Biochemist: The target is the KH type-2 domain of small ribosomal subunit protein uS3 from Rickettsia typhi: IRDLINKWFNQAQISRVLIERPSNKSIIININAKKPNIIIGKNGSEIDKLKKAIENMTFLKEVYINIHEVR

The starting nanobody, numbered sequentially, is: EVQLVESGGGLVQPGGSLTLSCAASGFTSSFYISAWYRQAPGKKRELVAGIISPDVKNYMDSVKGRFTISRDNAKNSVYLQMNSLRAEDTAVYYCARLGFDGESPSWTLHWGQGTLVTVSS

The two are predicted to dock like this:
């Protein structure tokens, strides 16, 4: 595993992931990142991939992802 | 290169237990989602269990109370503890992981090669 690859992944610099369960069918994922556009992707392409994968991997139908910019 | 390697499969009698392991390498994400899937011959691949965090785990109905998914971030590994095994649990079990891969900063779903679990008397 390469330290340089770790630095490139950390371009978004995710500092915190907070997960909330408002109901047994829903989940809220709050991601704090210094560079949120990397997580979101062009036209939301990356965040759509994340949402669909969570729905497929967790039996949840209501997945909400909030991205918060931090310094 | 990212890799997922499953192990721990084998032949076990009904009522027995197995622990599956999925060792990951090449992944650079501090946040990732892991899951176990299974596929029996002639059937479609189905989600067995998923884990987002130590407190957020989900299971298919038929394995609730018998299987436990867990994750050890220090060992970069995901586990499936399978207890009270039944003949219908016979399948090839695959681990899957969603995260950023080591060459491209994008959300990518990766699969292992699978480990066979046979439950038979």

All structures and effects discussed here are a model's predictions, unverified by measurement.

The binder's Phe31 in CDR1 rests on target Val17, and its Phe100 in CDR3 on target Ile38. In which direction does Phe31Ile + Phe100Tyr push binding?

Structural biologist: Downward, the prediction says, and no reliable bound arrangement emerges. Losing one ring or adding a hydroxyl to the other may spoil the hydrophobic fit.

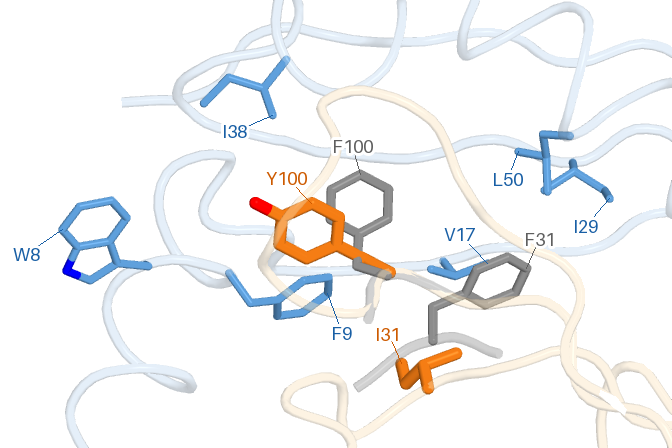
Phe31Ile + Phe100Tyr is overlaid on the parent's pose, with old side chains gray, new ones orange and target residues, including Val17 and Ile38, blue. Each close-up shows one of several predicted models, with close polar atoms joined by dashes; the description keeps to bonds found in a majority of the models.

Biochemist: Ser53 in CDR2 grazes target Ile19, and Ser106 in CDR3 grazes target Glu46 and Lys49. How would binding shift with Ser53Ile + Ser106Tyr?

Structural biologist: It would probably not shift. Tyr106 settles against target Glu46, and binder Asn58 gains a hydrogen bond to the target's Phe59 backbone. However, binder Trp107 and Ile52 lose target Glu46 and Ile19, respectively, so the changes may cancel. The parent stays.

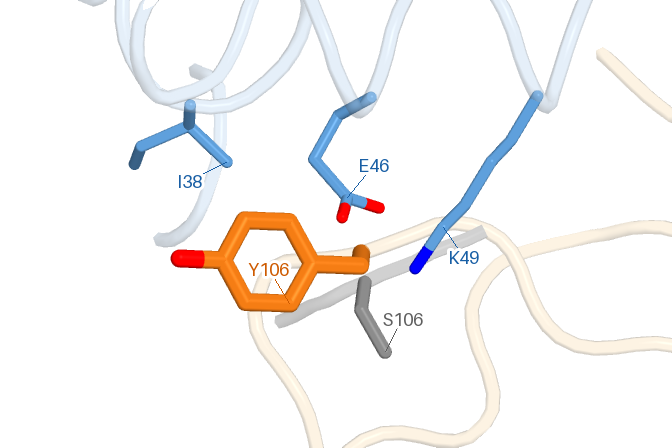
Ser106Tyr is shown with target Ile38, Glu46 and Lys49.

Biochemist: Ser29 in CDR1 meets target Phe9, while Ile52 in CDR2 lies against target Ile19 and Thr58. Is Ser29Ile + Ile52Tyr better, worse or equivalent?

Structural biologist: A worse binder is predicted, with uncertain placement. Tyrosine may be too bulky at 52, though either substitution could be responsible.

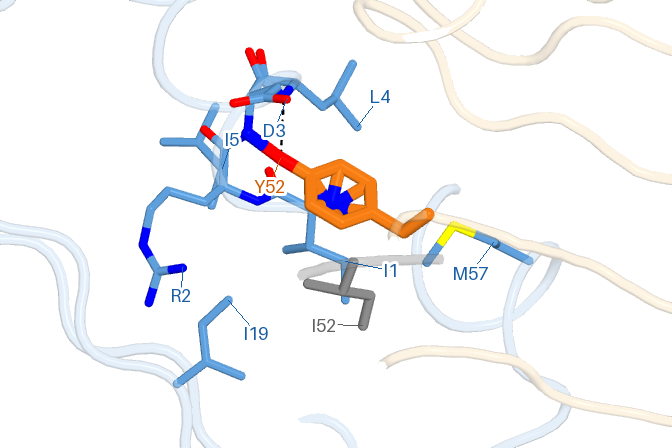
Ile52Tyr is shown with target residues including Ile19 and Met57.

Biochemist: In CDR3, Leu98 contacts target Leu50, Ala53 and Met57. Trp107 covers target Ile39, Glu46 and Leu50, its backbone hydrogen-bonding to that glutamate. Does Leu98Met + Trp107Ile leave binding unchanged?

Structural biologist: No, predicted binding goes down, without a dependable pose. Isoleucine probably cannot span the helical surface as tryptophan does, and flexible methionine may add a cost.

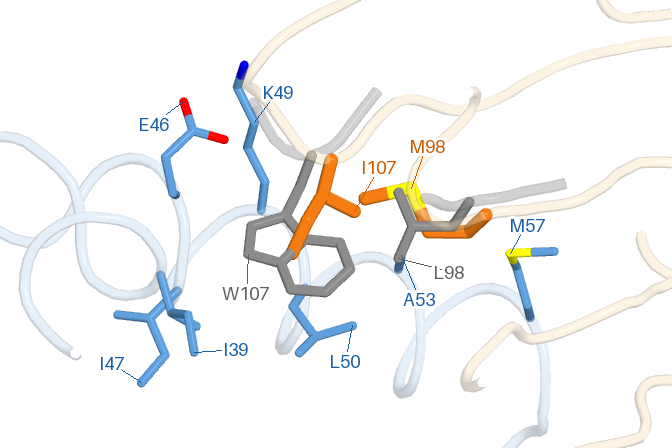
Leu98Met + Trp107Ile appears beside target Ile39, Glu46, Leu50 and Met57.

Biochemist: Ser30 in CDR1 brushes target Phe9 and Ile14, and Gly102 in CDR3 has no consistent partner. Would Ser30Arg + Gly102Leu be a stronger or weaker candidate?

Structural biologist: Stronger, by prediction, and it becomes the parent. Arg30 only skims target Ile14 and Ser15, Leu102 finds no regular partner, and binder Val56 loses target Ile19. These contacts do not explain the gain.

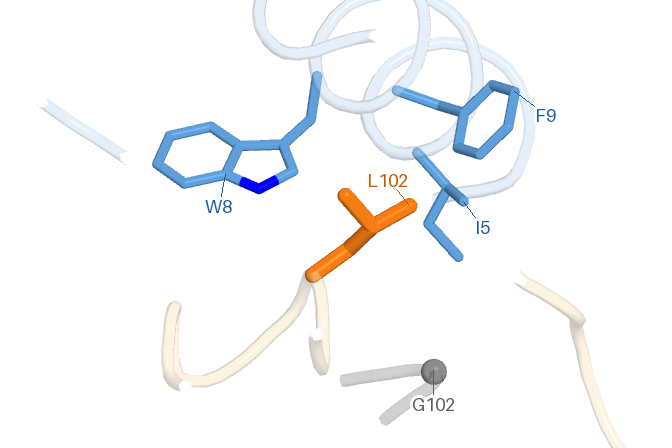
Gly102Leu is shown in an overlay with target Ile5, Trp8 and Phe9.

Biochemist: Binder Ser29 now lacks a stable contact, while Trp107 also reaches target Ile14 and hydrogen-bonds to the target's Ile39 backbone. Which way does Ser29Val + Trp107His push binding?

Structural biologist: Sharply downward in the model, leaving no trustworthy pose. Histidine can donate a hydrogen bond, but is probably too small and polar to replace the indole.

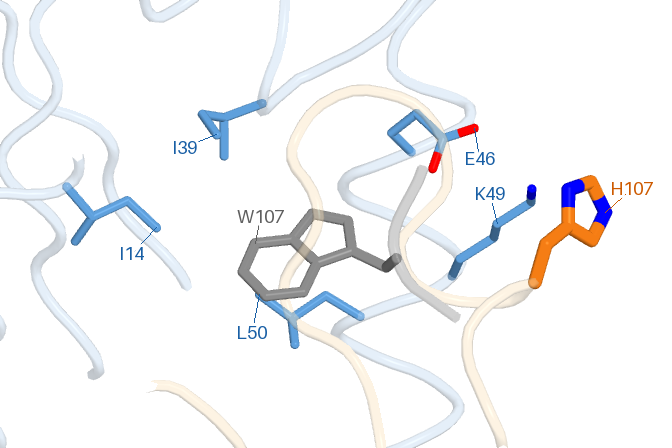
Trp107His is overlaid on the parent's pose near target Ile39, Glu46 and Leu50.

Biochemist: In CDR2, Gly50 lightly touches target Met57, and Tyr59 grazes target Phe59. How would binding respond to Gly50Ala + Tyr59Phe?

Structural biologist: It is expected to stay put, so neither is kept. Ala50 presses on target Met57, and binder Arg30 and Leu102 gain contacts. Perhaps offsetting this, binder Ala35 and Leu47 lose packing, and Tyr37 loses its hydrogen bond to the target's Asn56 backbone.

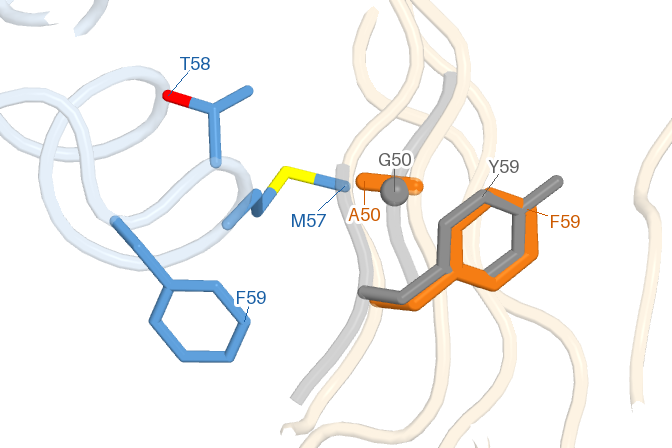
Gly50Ala + Tyr59Phe appears with target Met57, Thr58 and Phe59.

Biochemist: Arg30 skims target Ile14 and Ser15, while Trp107 spans target Ile14, Ile39, Glu46 and Leu50. How does Arg30Tyr + Trp107Val rate: better, worse or equivalent?

Structural biologist: Far worse, by prediction, with no clear docking position. Valine offers neither tryptophan's broad face nor its ring NH, which plausibly matters more than the peripheral change at 30.

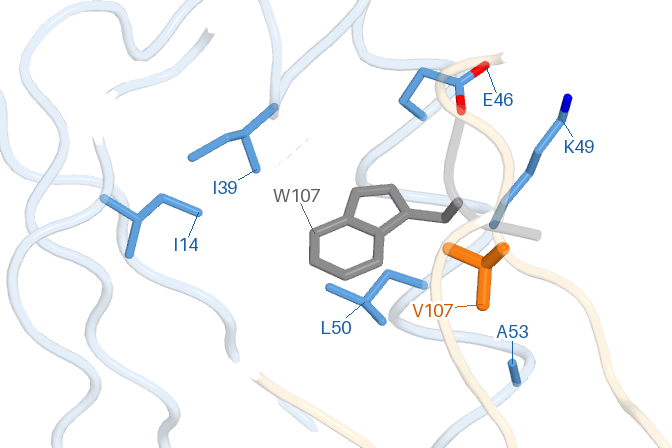
Trp107Val appears with target Ile14, Ile39, Glu46 and Leu50.

Biochemist: Asn58 in CDR2 leans on target Thr58 and Phe59, and Leu98 on target Leu50, Ala53 and Met57. Is binding unchanged by Asn58Ser + Leu98Ile?

Structural biologist: No, computed binding goes up, and both carry forward. Ser58 sits against target Phe59 and hydrogen-bonds to its backbone, while Ile98 keeps leucine's partners. The short hydroxyl side chain may suit this loop, although isoleucine's shape could also help.

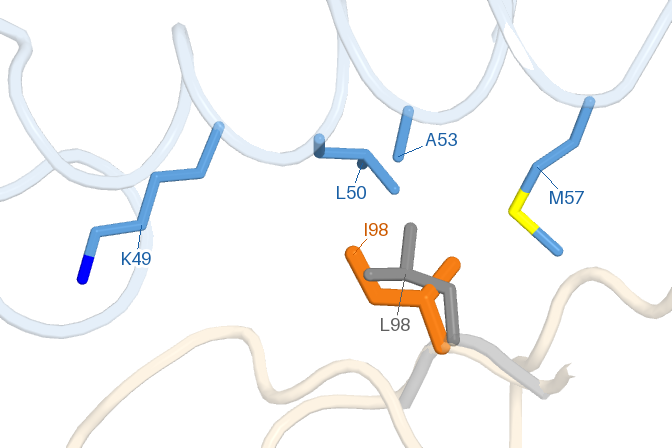
Leu98Ile is shown with target Lys49, Leu50, Ala53 and Met57.

Biochemist: Binder Ser58 holds that bond, and Pro105 in CDR3 rests on target Ile38. Would Ser58Asn + Pro105Gly be stronger or weaker?

Structural biologist: Weaker, the model suggests. Asn58 touches target Thr58 and Phe59 without the hydrogen bond, Gly105 merely brushes target Ile38 and Glu46, and binder Leu102 leaves target Asn10. The missing bond and a floppier CDR3 could both contribute.

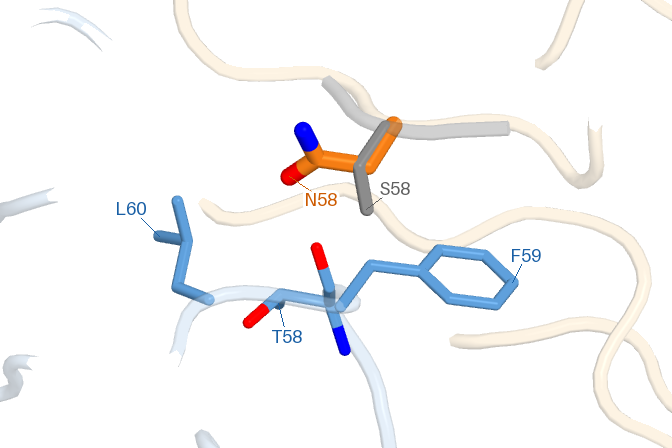
Ser58Asn is shown with target Thr58, Phe59 and Leu60.

Biochemist: Phe100 now contacts target Ile38 and Ile39, and Leu109, also in CDR3, meets target Met57. Where does Phe100Val + Leu109Trp send binding?

Structural biologist: Steeply downward in the prediction, with the complex poorly defined. Valine may fall short of the isoleucines, while tryptophan may crowd the methionine.

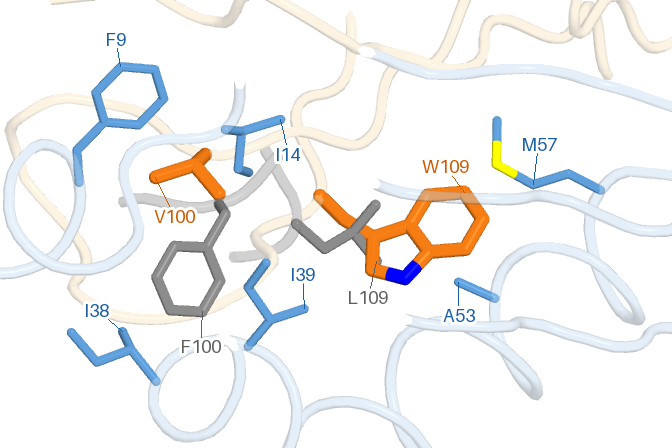
Phe100Val + Leu109Trp appears beside target Ile38, Ile39 and Met57.

Biochemist: Phe100 covers those same isoleucines, and in this parent Leu102 lies along target Asn10, Gln11 and Gln13. How would binding shift with Phe100Tyr + Leu102Gly?

Structural biologist: It is predicted to weaken greatly, and no convincing pose remains. Burying tyrosine's hydroxyl among hydrocarbons could be costly, and glycine removes a packing side chain.

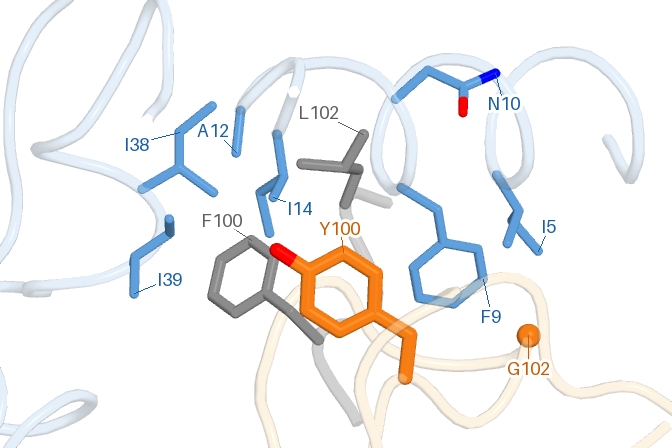
Phe100Tyr + Leu102Gly appears beside target Asn10, Ile38 and Ile39.

Biochemist: Binder Gly50 and Tyr59 make only glancing contact with target Met57 and Phe59, respectively. Is Gly50Arg + Tyr59Leu better, worse or equivalent?

Structural biologist: Much worse in the model, which cannot place it reliably. Position 50 seems to have room for alanine, but perhaps not for a long, charged side chain. The leucine's share is unknown.

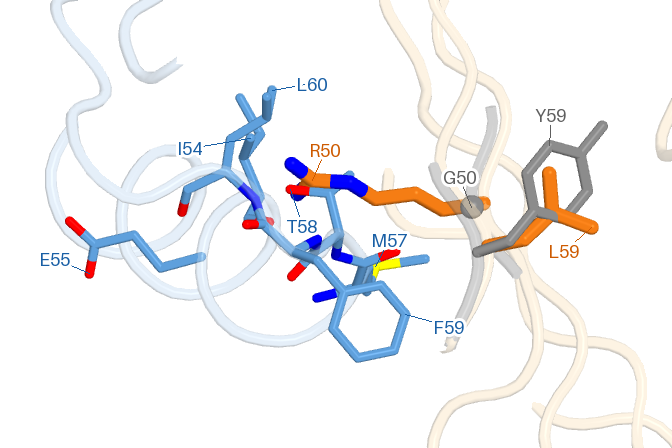
Gly50Arg + Tyr59Leu is overlaid on the parent's pose near target Met57 and Phe59.

Biochemist: Ser58 bonds to the target's Phe59 backbone, and Leu109 touches target Met57. Does Ser58Asp + Leu109Ile leave binding as it is?

Structural biologist: No, predicted binding falls a long way, and the pose is uncertain. Charged aspartate cannot donate a hydrogen bond as serine can, and isoleucine's earlier branch may fit poorly at 109.

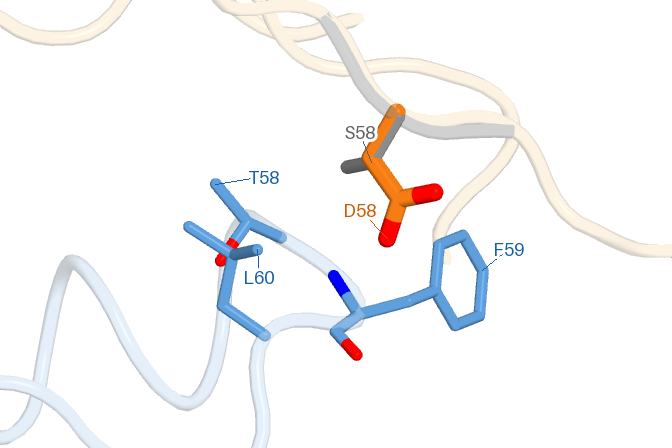
Ser58Asp is overlaid on the parent's pose near target Thr58, Phe59 and Leu60.

Biochemist: Phe100 rests on target Ile38 and Ile39, while Trp107 has added target Ile31 and Ile47 to its partners. Is Phe100Tyr + Trp107Gln a stronger or weaker candidate?

Structural biologist: Far weaker, as modelled, with no settled arrangement. Both substitutions bring polar groups to a largely hydrophobic patch, which probably disfavors them.

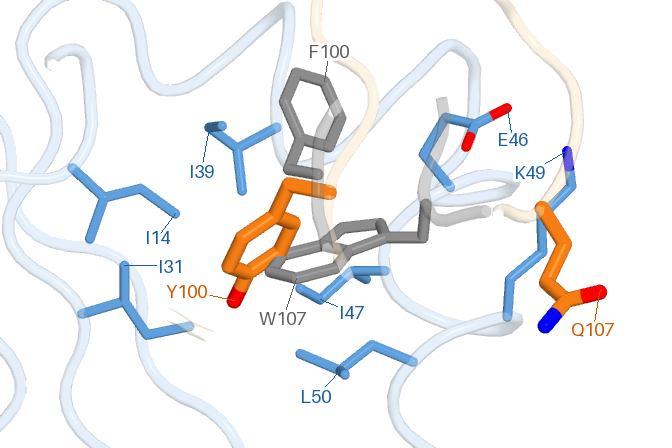
Phe100Tyr + Trp107Gln is overlaid on the parent's pose near target Ile31, Ile39, Ile47 and Leu50.

Biochemist: Ile33 in CDR1 contacts target Ile54 and Met57, and Ser53 just reaches target Ile19. In which direction does Ile33Val + Ser53Thr move binding?

Structural biologist: Upward, by prediction, making this variant the parent. Val33 retains target Ile54, and Thr53 now nestles against target Ile19, although binder Trp107 loses target Ile31. Threonine's extra methyl may fill a gap, or the smaller valine may ease the fit.

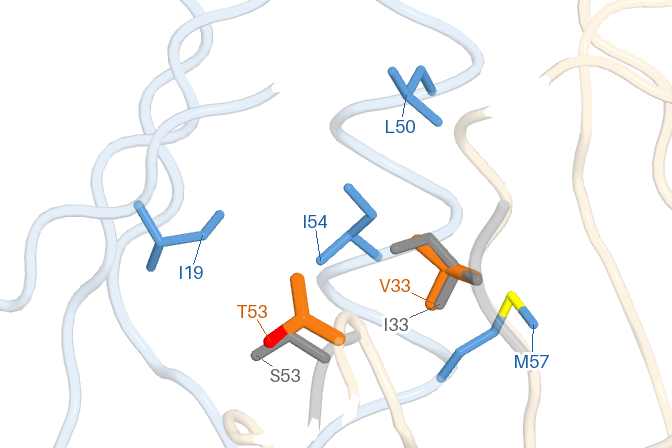
Ile33Val + Ser53Thr is shown with target Ile19, Leu50, Ile54 and Met57.

Biochemist: Val56 in CDR2 now touches target Ile27, and Leu102 touches target Phe9. How would binding change with Val56Glu + Leu102Ser?

Structural biologist: No real change is predicted, so the parent stays. Glu56 lies against target Ile19, Arg21 and Ile27, forming a salt bridge with the arginine. Ser102 meets target Gln11, and binder Glu103 pairs with target Lys7. But binder Ser58 loses target Phe59 and binder Ile98 loses target Met57, which may cancel the gains.

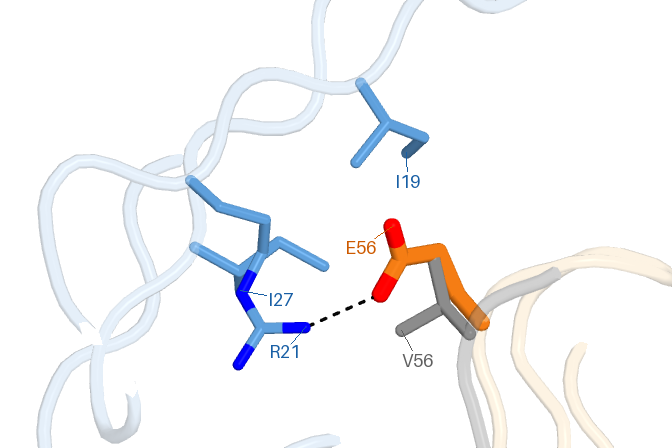
Val56Glu is shown with target Ile19, Arg21 and Ile27.

Biochemist: Thr28 in CDR1 has no lasting contact, and Gly50 grazes target Met57. Is Thr28Asp + Gly50Arg a better, worse or equivalent binder?

Structural biologist: Far worse is the prediction, without a credible pose. Both variants with arginine at 50 fare badly, suggesting crowding there, though neither isolates it.

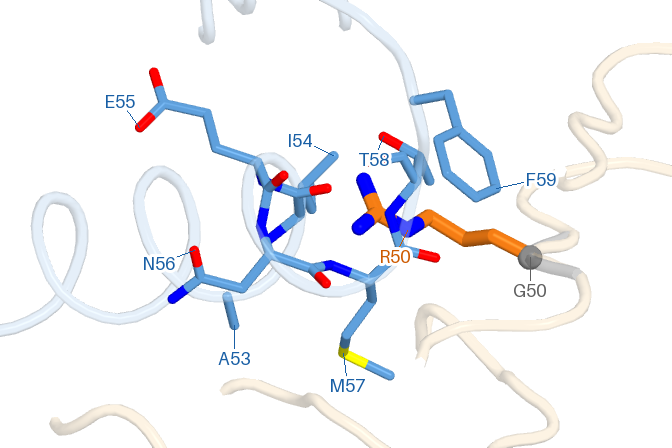
Gly50Arg is overlaid on the parent's pose near target Ile54, Met57 and Thr58.

Biochemist: Binder Phe31 now sits among target Ile14, Val17, Ile29, Ile31 and Leu50, while Ile52 meets target Ile27 and Thr58. Does Phe31Val + Ile52Trp leave binding unchanged?

Structural biologist: No, computed binding drops sharply, and the placement is unresolved. Valine may underfill the hydrophobic cluster, and tryptophan may overfill position 52, echoing the earlier isoleucine and tyrosine at these sites.

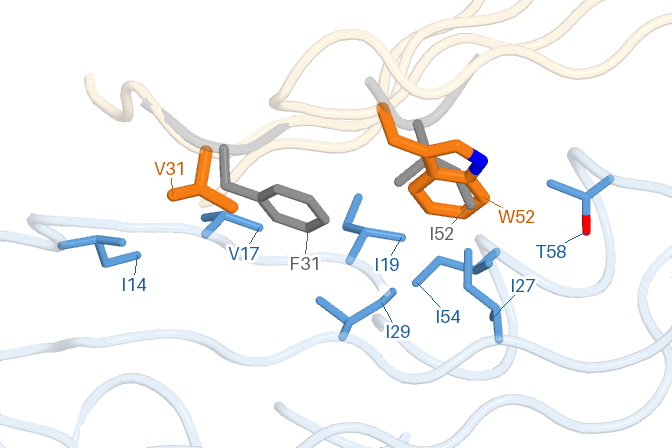
Phe31Val + Ile52Trp appears with target Ile14, Val17, Ile27, Ile29 and Thr58.

Biochemist: Which design comes out best overall?

Structural biologist: The one carrying Ser30Arg + Ile33Val + Ser53Thr + Asn58Ser + Leu98Ile + Gly102Leu. It is predicted to bind far better than the start, with moderate confidence in its interface. Its sequence is: EVQLVESGGGLVQPGGSLTLSCAASGFTSRFYVSAWYRQAPGKKRELVAGIITPDVKSYMDSVKGRFTISRDNAKNSVYLQMNSLRAEDTAVYYCARIGFDLESPSWTLHWGQGTLVTVSS

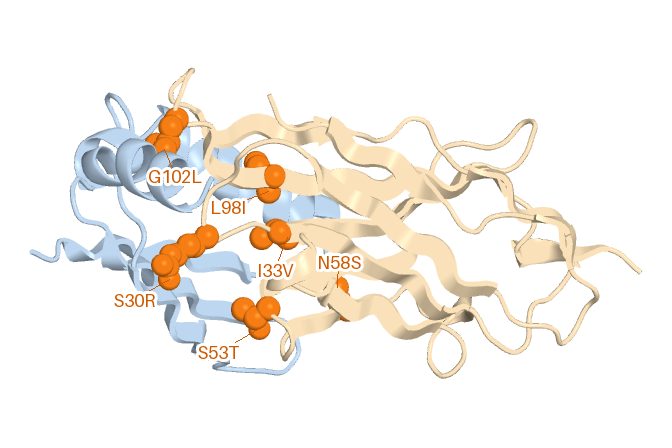
The whole complex shows the target in pale blue and the binder in pale orange, with substituted side chains as orange spheres.

Biochemist: What does this target want from a binder?

Structural biologist: The predictions favor closely fitted hydrophobic side chains, supported by hydrogen bonds to the target's backbone. On the binder, that means tryptophan at 107, covering target Ile14, Ile39, Glu46 and Leu50, with phenylalanine at 31 for the cluster around target Val17 and at 100 for target Ile38 and Ile39.

Along the target helix from Leu50 to Met57, they favor aliphatic binder residues: Val33, Ala35, Ile98 and Leu109. Binder Ile52 and Thr53 meet the target's strands, and framework Leu47 and Met60 contact target Phe59. Binder Tyr37, Ser58 and Trp107 bond to the target backbone at Asn56, Phe59 and Ile39, respectively.

They disfavor smaller residues at binder positions 31, 100 and 107, tyrosine at 100, large aromatics at 52, arginine at 50 and aspartate at 58, and the variant with added salt bridges shows no net gain. Because the substitutions come in pairs, each single-position preference remains an inference.